# Shaping a nanobody against the monooxygenase YcnE

The starting design is a 122-residue nanobody that sits against a largely helical face of YcnE, a monooxygenase from Pseudomonadota.

Target sequence: MATHMKTTALLKARPGKEGELIALLRSLASNSRSEPGNLRWDLWQDQHDETTFIIDELYSDIDSVQAHRATPHFRNYTSRINELATRTAVTSRPLDVVS

Starting design: QVQLQESGGGLVQPGGSLRLSCAASGYLFSNYFMNWVRQAPGEGREWVSGIGGNGRNTYYADSVKGRFTIARDNVKNTLYLLMDSLKSDDTAVYYCARFTFDERTFSFDDYWGQGTQVTVSS

The nanobody's CDR3 loop lies across target residues Arg69, Phe74, Arg75 and Thr78, while CDR1 and CDR2 meet the surface around Ala67. Numbering is sequential along each chain and follows no antibody scheme. All structures and binding effects here, however plausible, are computed rather than measured.

Each design is made from, and compared with, the best so far, called the working design. Mutations always refer to the binder.

## F101D

Binder Phe101, in CDR3, rests against target Arg69, Phe74 and Thr78. Is aspartate here predicted to be better, worse or a tie?

Worse, and no reliable pose emerges. A nearby arginine probably cannot compensate for losing the ring and burying a charge.

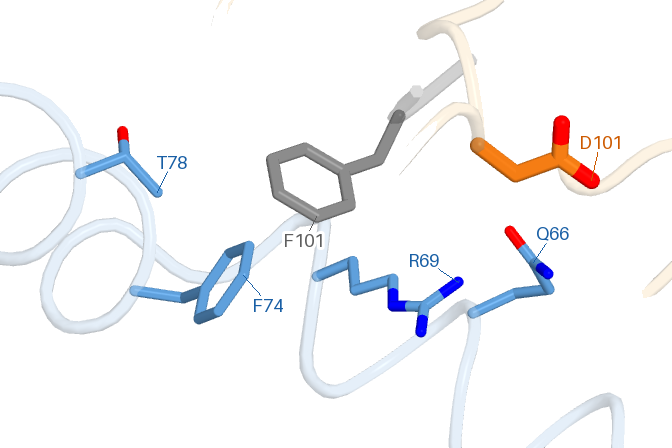
F101D overlaid on the earlier pose, with the old side chain gray, the new one orange, and target Gln66, Arg69, Phe74 and Thr78 blue. Throughout, dashed lines are the polar contacts of just the one model drawn; a bond that most other predictions lack is treated as absent in the text.

## F33W+F101N

Binder Phe33, in CDR1, touches target Gln66, Ala67 and Ala70. Does enlarging it, while replacing binder Phe101 with asparagine, strengthen predicted binding?

No, it weakens greatly, and the binder's placement is uncertain. Crowding at 33, lost packing at 101, or both could be responsible.

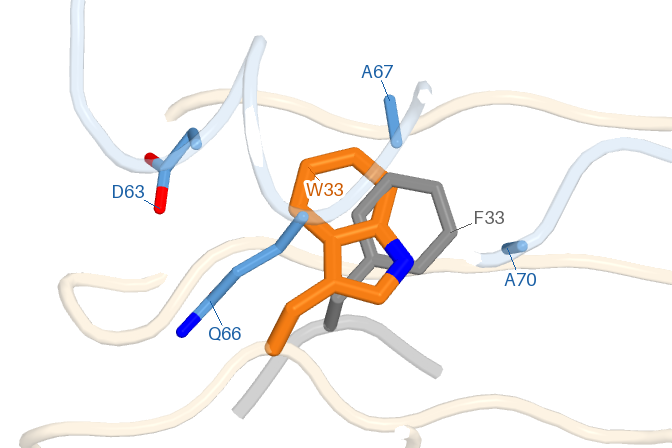
F33W beside target Asp63, Gln66, Ala67 and Ala70.

## G53W

Binder Gly53, in CDR2, grazes target Asp63. How should tryptophan affect binding?

Predicted binding is about unchanged, so glycine stays. Tryptophan also only brushes Asp63, suggesting that its bulk finds little to pack against. Framework Trp47 loses contact with target Pro72.

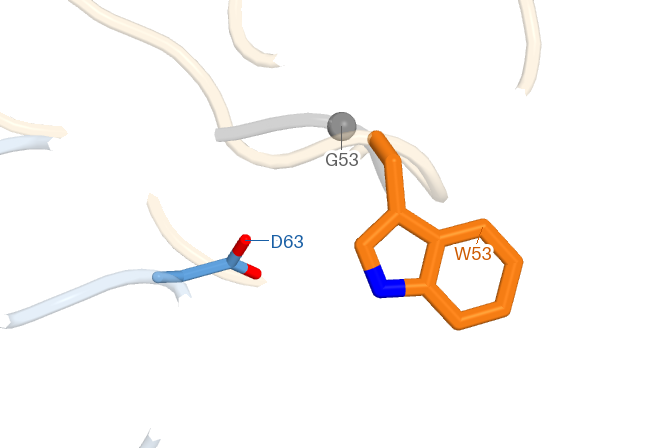
G53W beside target Asp63.

## Y59T

Binder Tyr59, in CDR2, lies against target Pro36 and Ala67. Does threonine win, lose or tie?

The prediction is a tie, and the start remains the working design. Threonine hardly reaches either partner, but binder Asn54 and Asn57 gain hydrogen bonds to target Asp63 and Ser64 respectively, perhaps offsetting the loss.

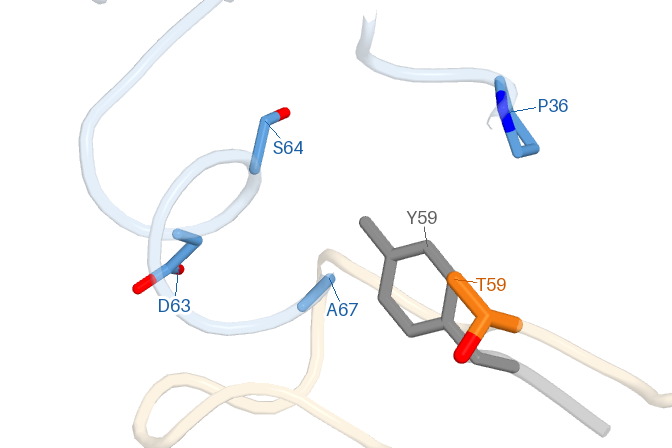
Y59T near target Pro36, Asp63, Ser64 and Ala67.

## T58I+F108R

CDR2's Thr58 has no steady target contact, while CDR3's Phe108 touches target Arg69, Phe74, Arg75 and Thr78. Do isoleucine and arginine bring stronger binding?

Yes, stronger binding is predicted, and both enter the working design. Ile58 still has no steady partner. Arg108 lies along target Arg75 and hydrogen-bonds to its backbone and to Thr78, which may outweigh repulsion between the arginines. Binder Phe99 also gains contact with Arg75, and binder Glu103 forms a salt bridge with target Arg87. Neither mutation can be credited alone.

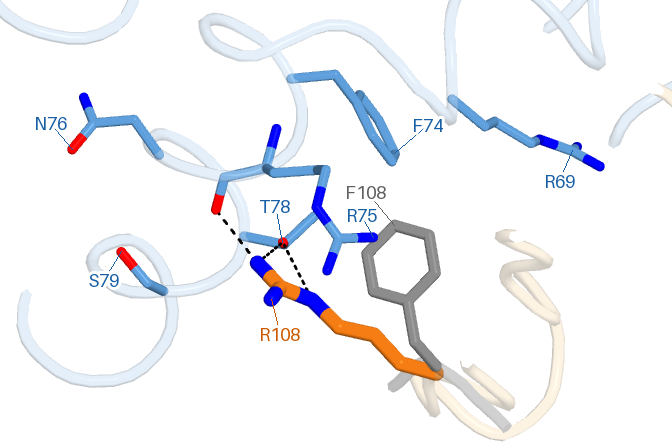
F108R among target Arg69, Phe74, Arg75 and Thr78.

## F106E

Binder Phe106, in CDR3, covers target Thr78, Ile81, Asn82 and Arg87. What does glutamate do to binding?

Modelled binding improves, and the mutation is kept. Glu106 rests on Arg87 and forms a salt bridge with it, although binder Arg108 loses its hydrogen bond to target Thr78. Pairing the charge seems worth more here than the ring's broader contact.

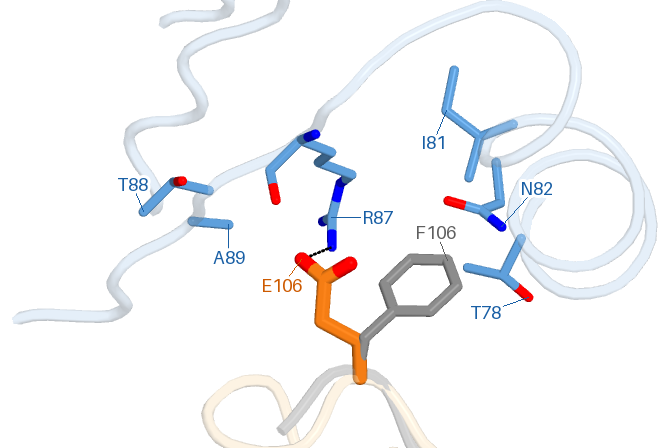
F106E near target Thr78, Ile81, Asn82 and Arg87.

## G52N

Binder Gly52, in CDR2, only skims target Asp63. Would you call asparagine better, worse or level?

Far worse, by prediction. Asn52 presses on Asp63, while binder Phe33 loses target Gln66. A side chain here may push neighbouring parts of the interface apart.

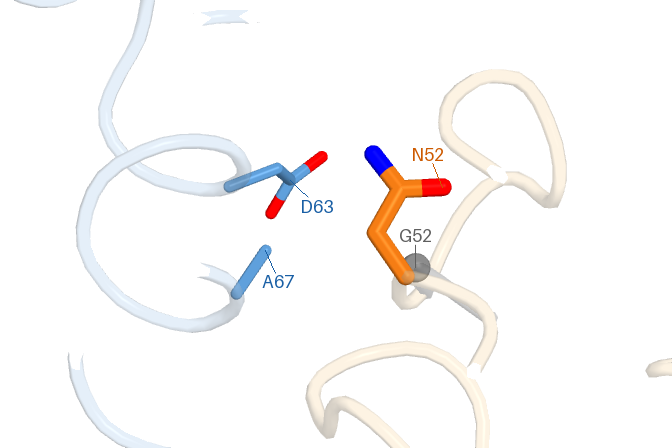
G52N beside target Asp63 and Ala67.

## F101I+R108N

Binder Phe101 contacts target Arg69, Phe74 and Thr78, and binder Arg108 holds target Arg75. Do isoleucine and asparagine strengthen binding?

No, computed binding falls sharply, with no dependable pose. Branched isoleucine may fit poorly where a flat ring sat, and asparagine may be too short, but their effects cannot be separated.

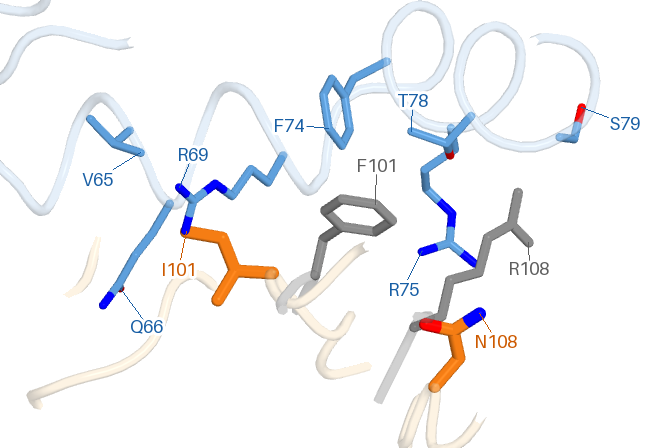
F101I+R108N overlaid on the earlier pose, near target Arg69, Phe74, Arg75 and Thr78.

## F101L+R108S

The same binder pair, beside target Phe74 and Arg75, now becomes leucine and serine. How does binding fare?

It is predicted to be badly impaired, and the pose is again unresolved. Hydrophobicity alone may not suffice at 101, though losing binder Arg108 could also explain the drop.

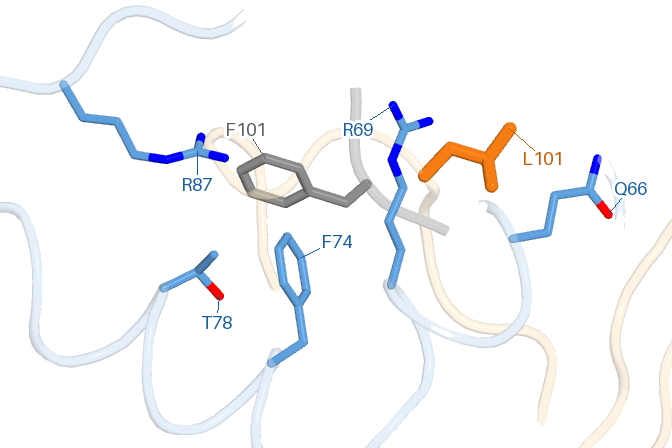
F101L overlaid on the earlier pose, near target Arg69, Phe74 and Thr78.

## Y59I

Binder Tyr59 now touches target Glu35, Pro36 and Ala67. Is isoleucine better, worse or a tie?

It is predicted to be better and joins the working design. Ile59 keeps the Pro36 contact, and binder Asn57 settles against target Ser64 and Ala67. A smaller side chain may let CDR2 approach, while threonine's tie suggests that nonpolar surface also matters.

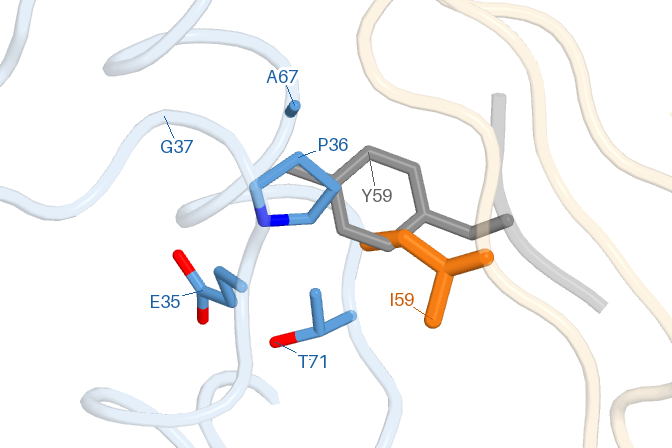
Y59I near target Glu35, Pro36, Ala67 and Thr71.

## F33K

Binder Phe33 now rests on target Ala67 and Ala70. Does lysine give stronger binding?

No, much weaker binding is expected, and the binder cannot be placed reliably. The alanines' methyl groups probably leave a buried charge without a partner.

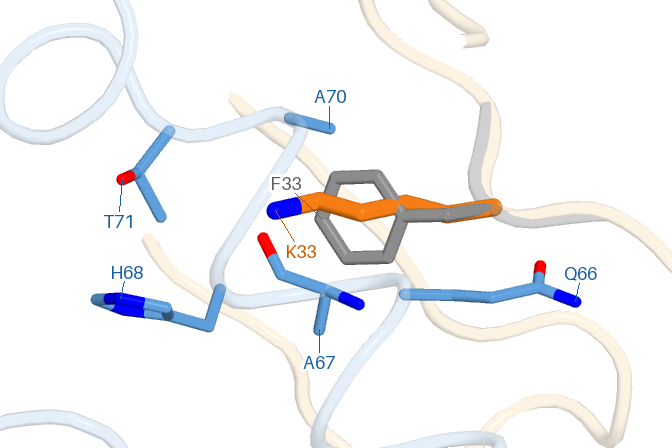
F33K overlaid on the earlier pose, near target Gln66, Ala67 and Ala70.

## N54R

Binder Asn54, in CDR2, hydrogen-bonds to target Asp63. What follows from arginine?

Predicted binding barely changes, so asparagine stays. Arg54 forms salt bridges with target Asp61 and Asp63, but these may only repay the cost of shedding water and immobilising a long side chain.

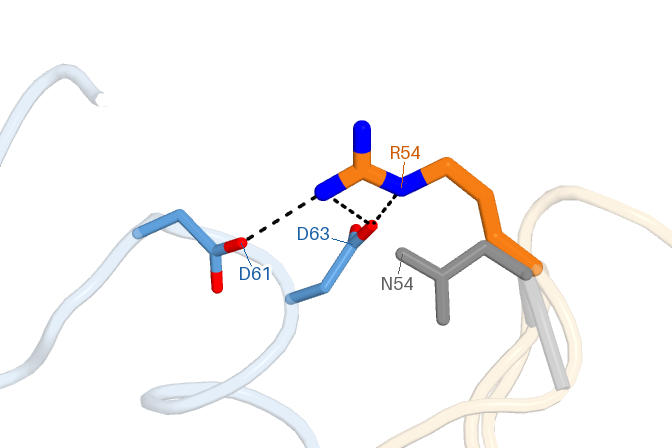
N54R beside target Asp61 and Asp63.

## D110E

Binder Asp110, in CDR3, forms a salt bridge with target Arg75. Does the longer glutamate win, lose or tie?

It loses in the prediction. Glu110 keeps the bridge and leans on Arg75, but binder Arg108 loses its packing and backbone hydrogen bond there. The extra length apparently displaces a useful neighbour.

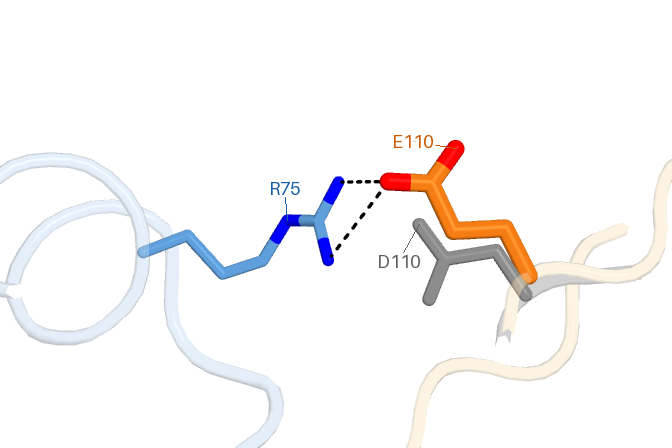
D110E beside target Arg75.

## F33P

Binder Phe33, still against target Ala67 and Ala70, becomes proline. Does binding strengthen?

Yes, according to the prediction, and proline is carried forward. Pro33 touches both alanines and target Gln66. Binder Asn54 gains packing against target Asp63, and binder Ile59 against target Thr71, though a backbone hydrogen bond between binder Asn31 and Gln66 disappears. A compact, nonpolar ring may let the surfaces sit closer.

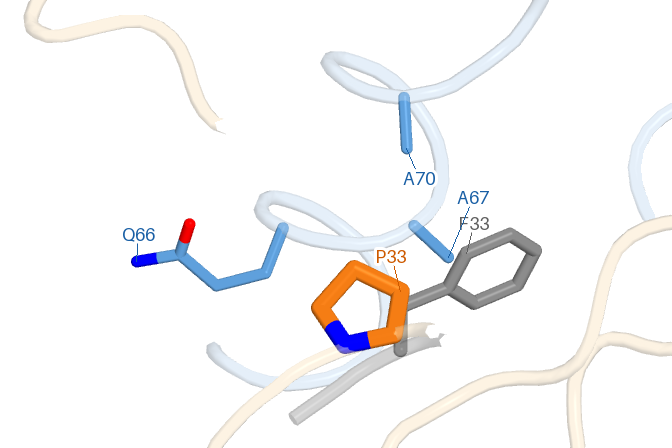
F33P beside target Gln66, Ala67 and Ala70.

## G52M

Binder Gly52 now lightly brushes target Ala67. How would you describe methionine's effect?

Modelled binding is severely impaired, with no trustworthy pose. Since polar asparagine and nonpolar methionine both fare badly, the position probably needs glycine's small size or backbone freedom.

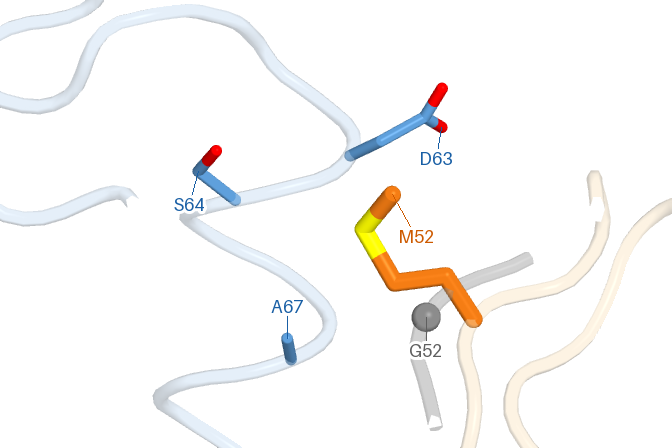
G52M near target Asp63, Ser64 and Ala67.

## E103Q

Binder Glu103, in CDR3, lies against target Arg69 and forms salt bridges with it and Arg87. Is neutral glutamine better, worse or level?

Predicted binding is level, and glutamate stays. Gln103 touches target Arg69 and Ala89 and hydrogen-bonds to Arg87 and Thr91, plausibly replacing what the bridges supplied.

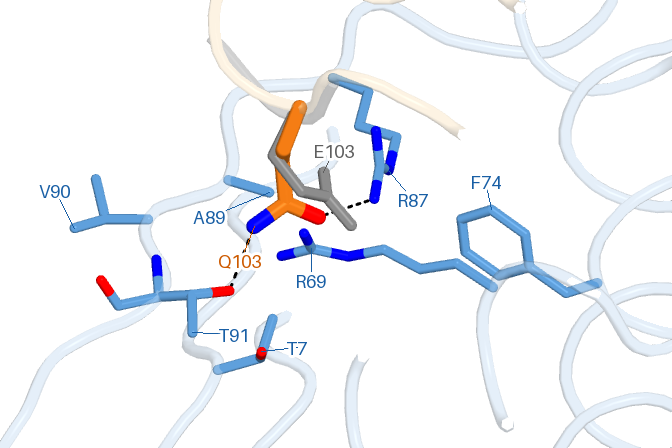
E103Q among target Arg69, Arg87, Ala89 and Thr91.

## E103D+E106D

Binder Glu103 pairs with target Arg69 and Arg87, and binder Glu106 with Arg87. Does shortening both acids strengthen binding?

No, predicted binding roughly matches the working design, which is retained. The aspartates preserve the salt bridges, and Asp103 touches target Ala89. The target's flexible arginines may accommodate either length.

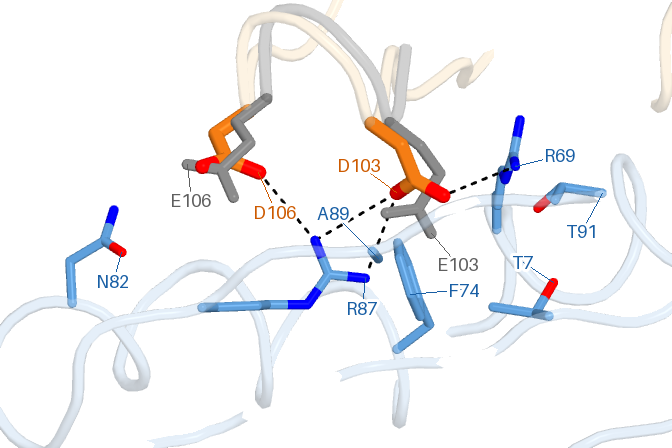
E103D+E106D near target Arg69, Arg87 and Ala89.

## F33P+T58I+Y59I+F106E+F108R

This combination is the best design overall, predicted to bind far better than the start, with a confidently modelled interface.

Final sequence: QVQLQESGGGLVQPGGSLRLSCAASGYLFSNYPMNWVRQAPGEGREWVSGIGGNGRNIIYADSVKGRFTIARDNVKNTLYLLMDSLKSDDTAVYYCARFTFDERTESRDDYWGQGTQVTVSS

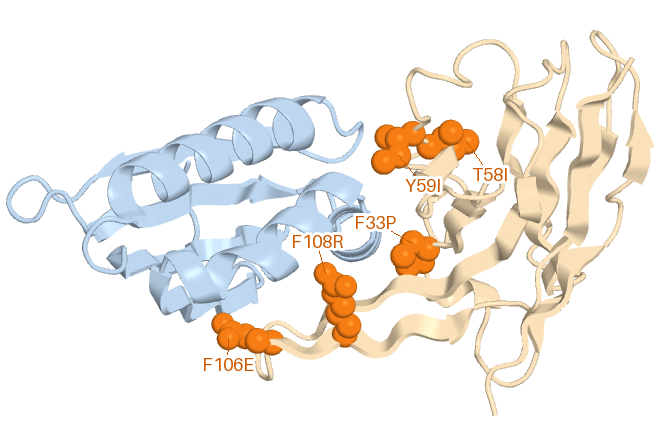
The final complex, with the target pale blue, the binder pale orange and the mutated side chains as orange spheres.

The predictions favor an aromatic centre with charged neighbours. Keep binder Phe101 against target Arg69, Phe74 and Thr78; every design replacing it fares worse, although only aspartate is tested alone. Offer target Arg87 an acid at binder position 106, with an acid or glutamine at 103. Meet target Arg75 with binder Arg108, whose gain comes together with Ile58, and the short acid Asp110.

Around target Ala67, Ala70 and Thr71, the predictions favor compact nonpolar side chains, namely binder Pro33 and Ile59, while binder Asn54 and Asn57 hydrogen-bond to target Asp63 and Ser64. They argue against lysine at binder position 33, a longer acid at 110, and adding a side chain at 52.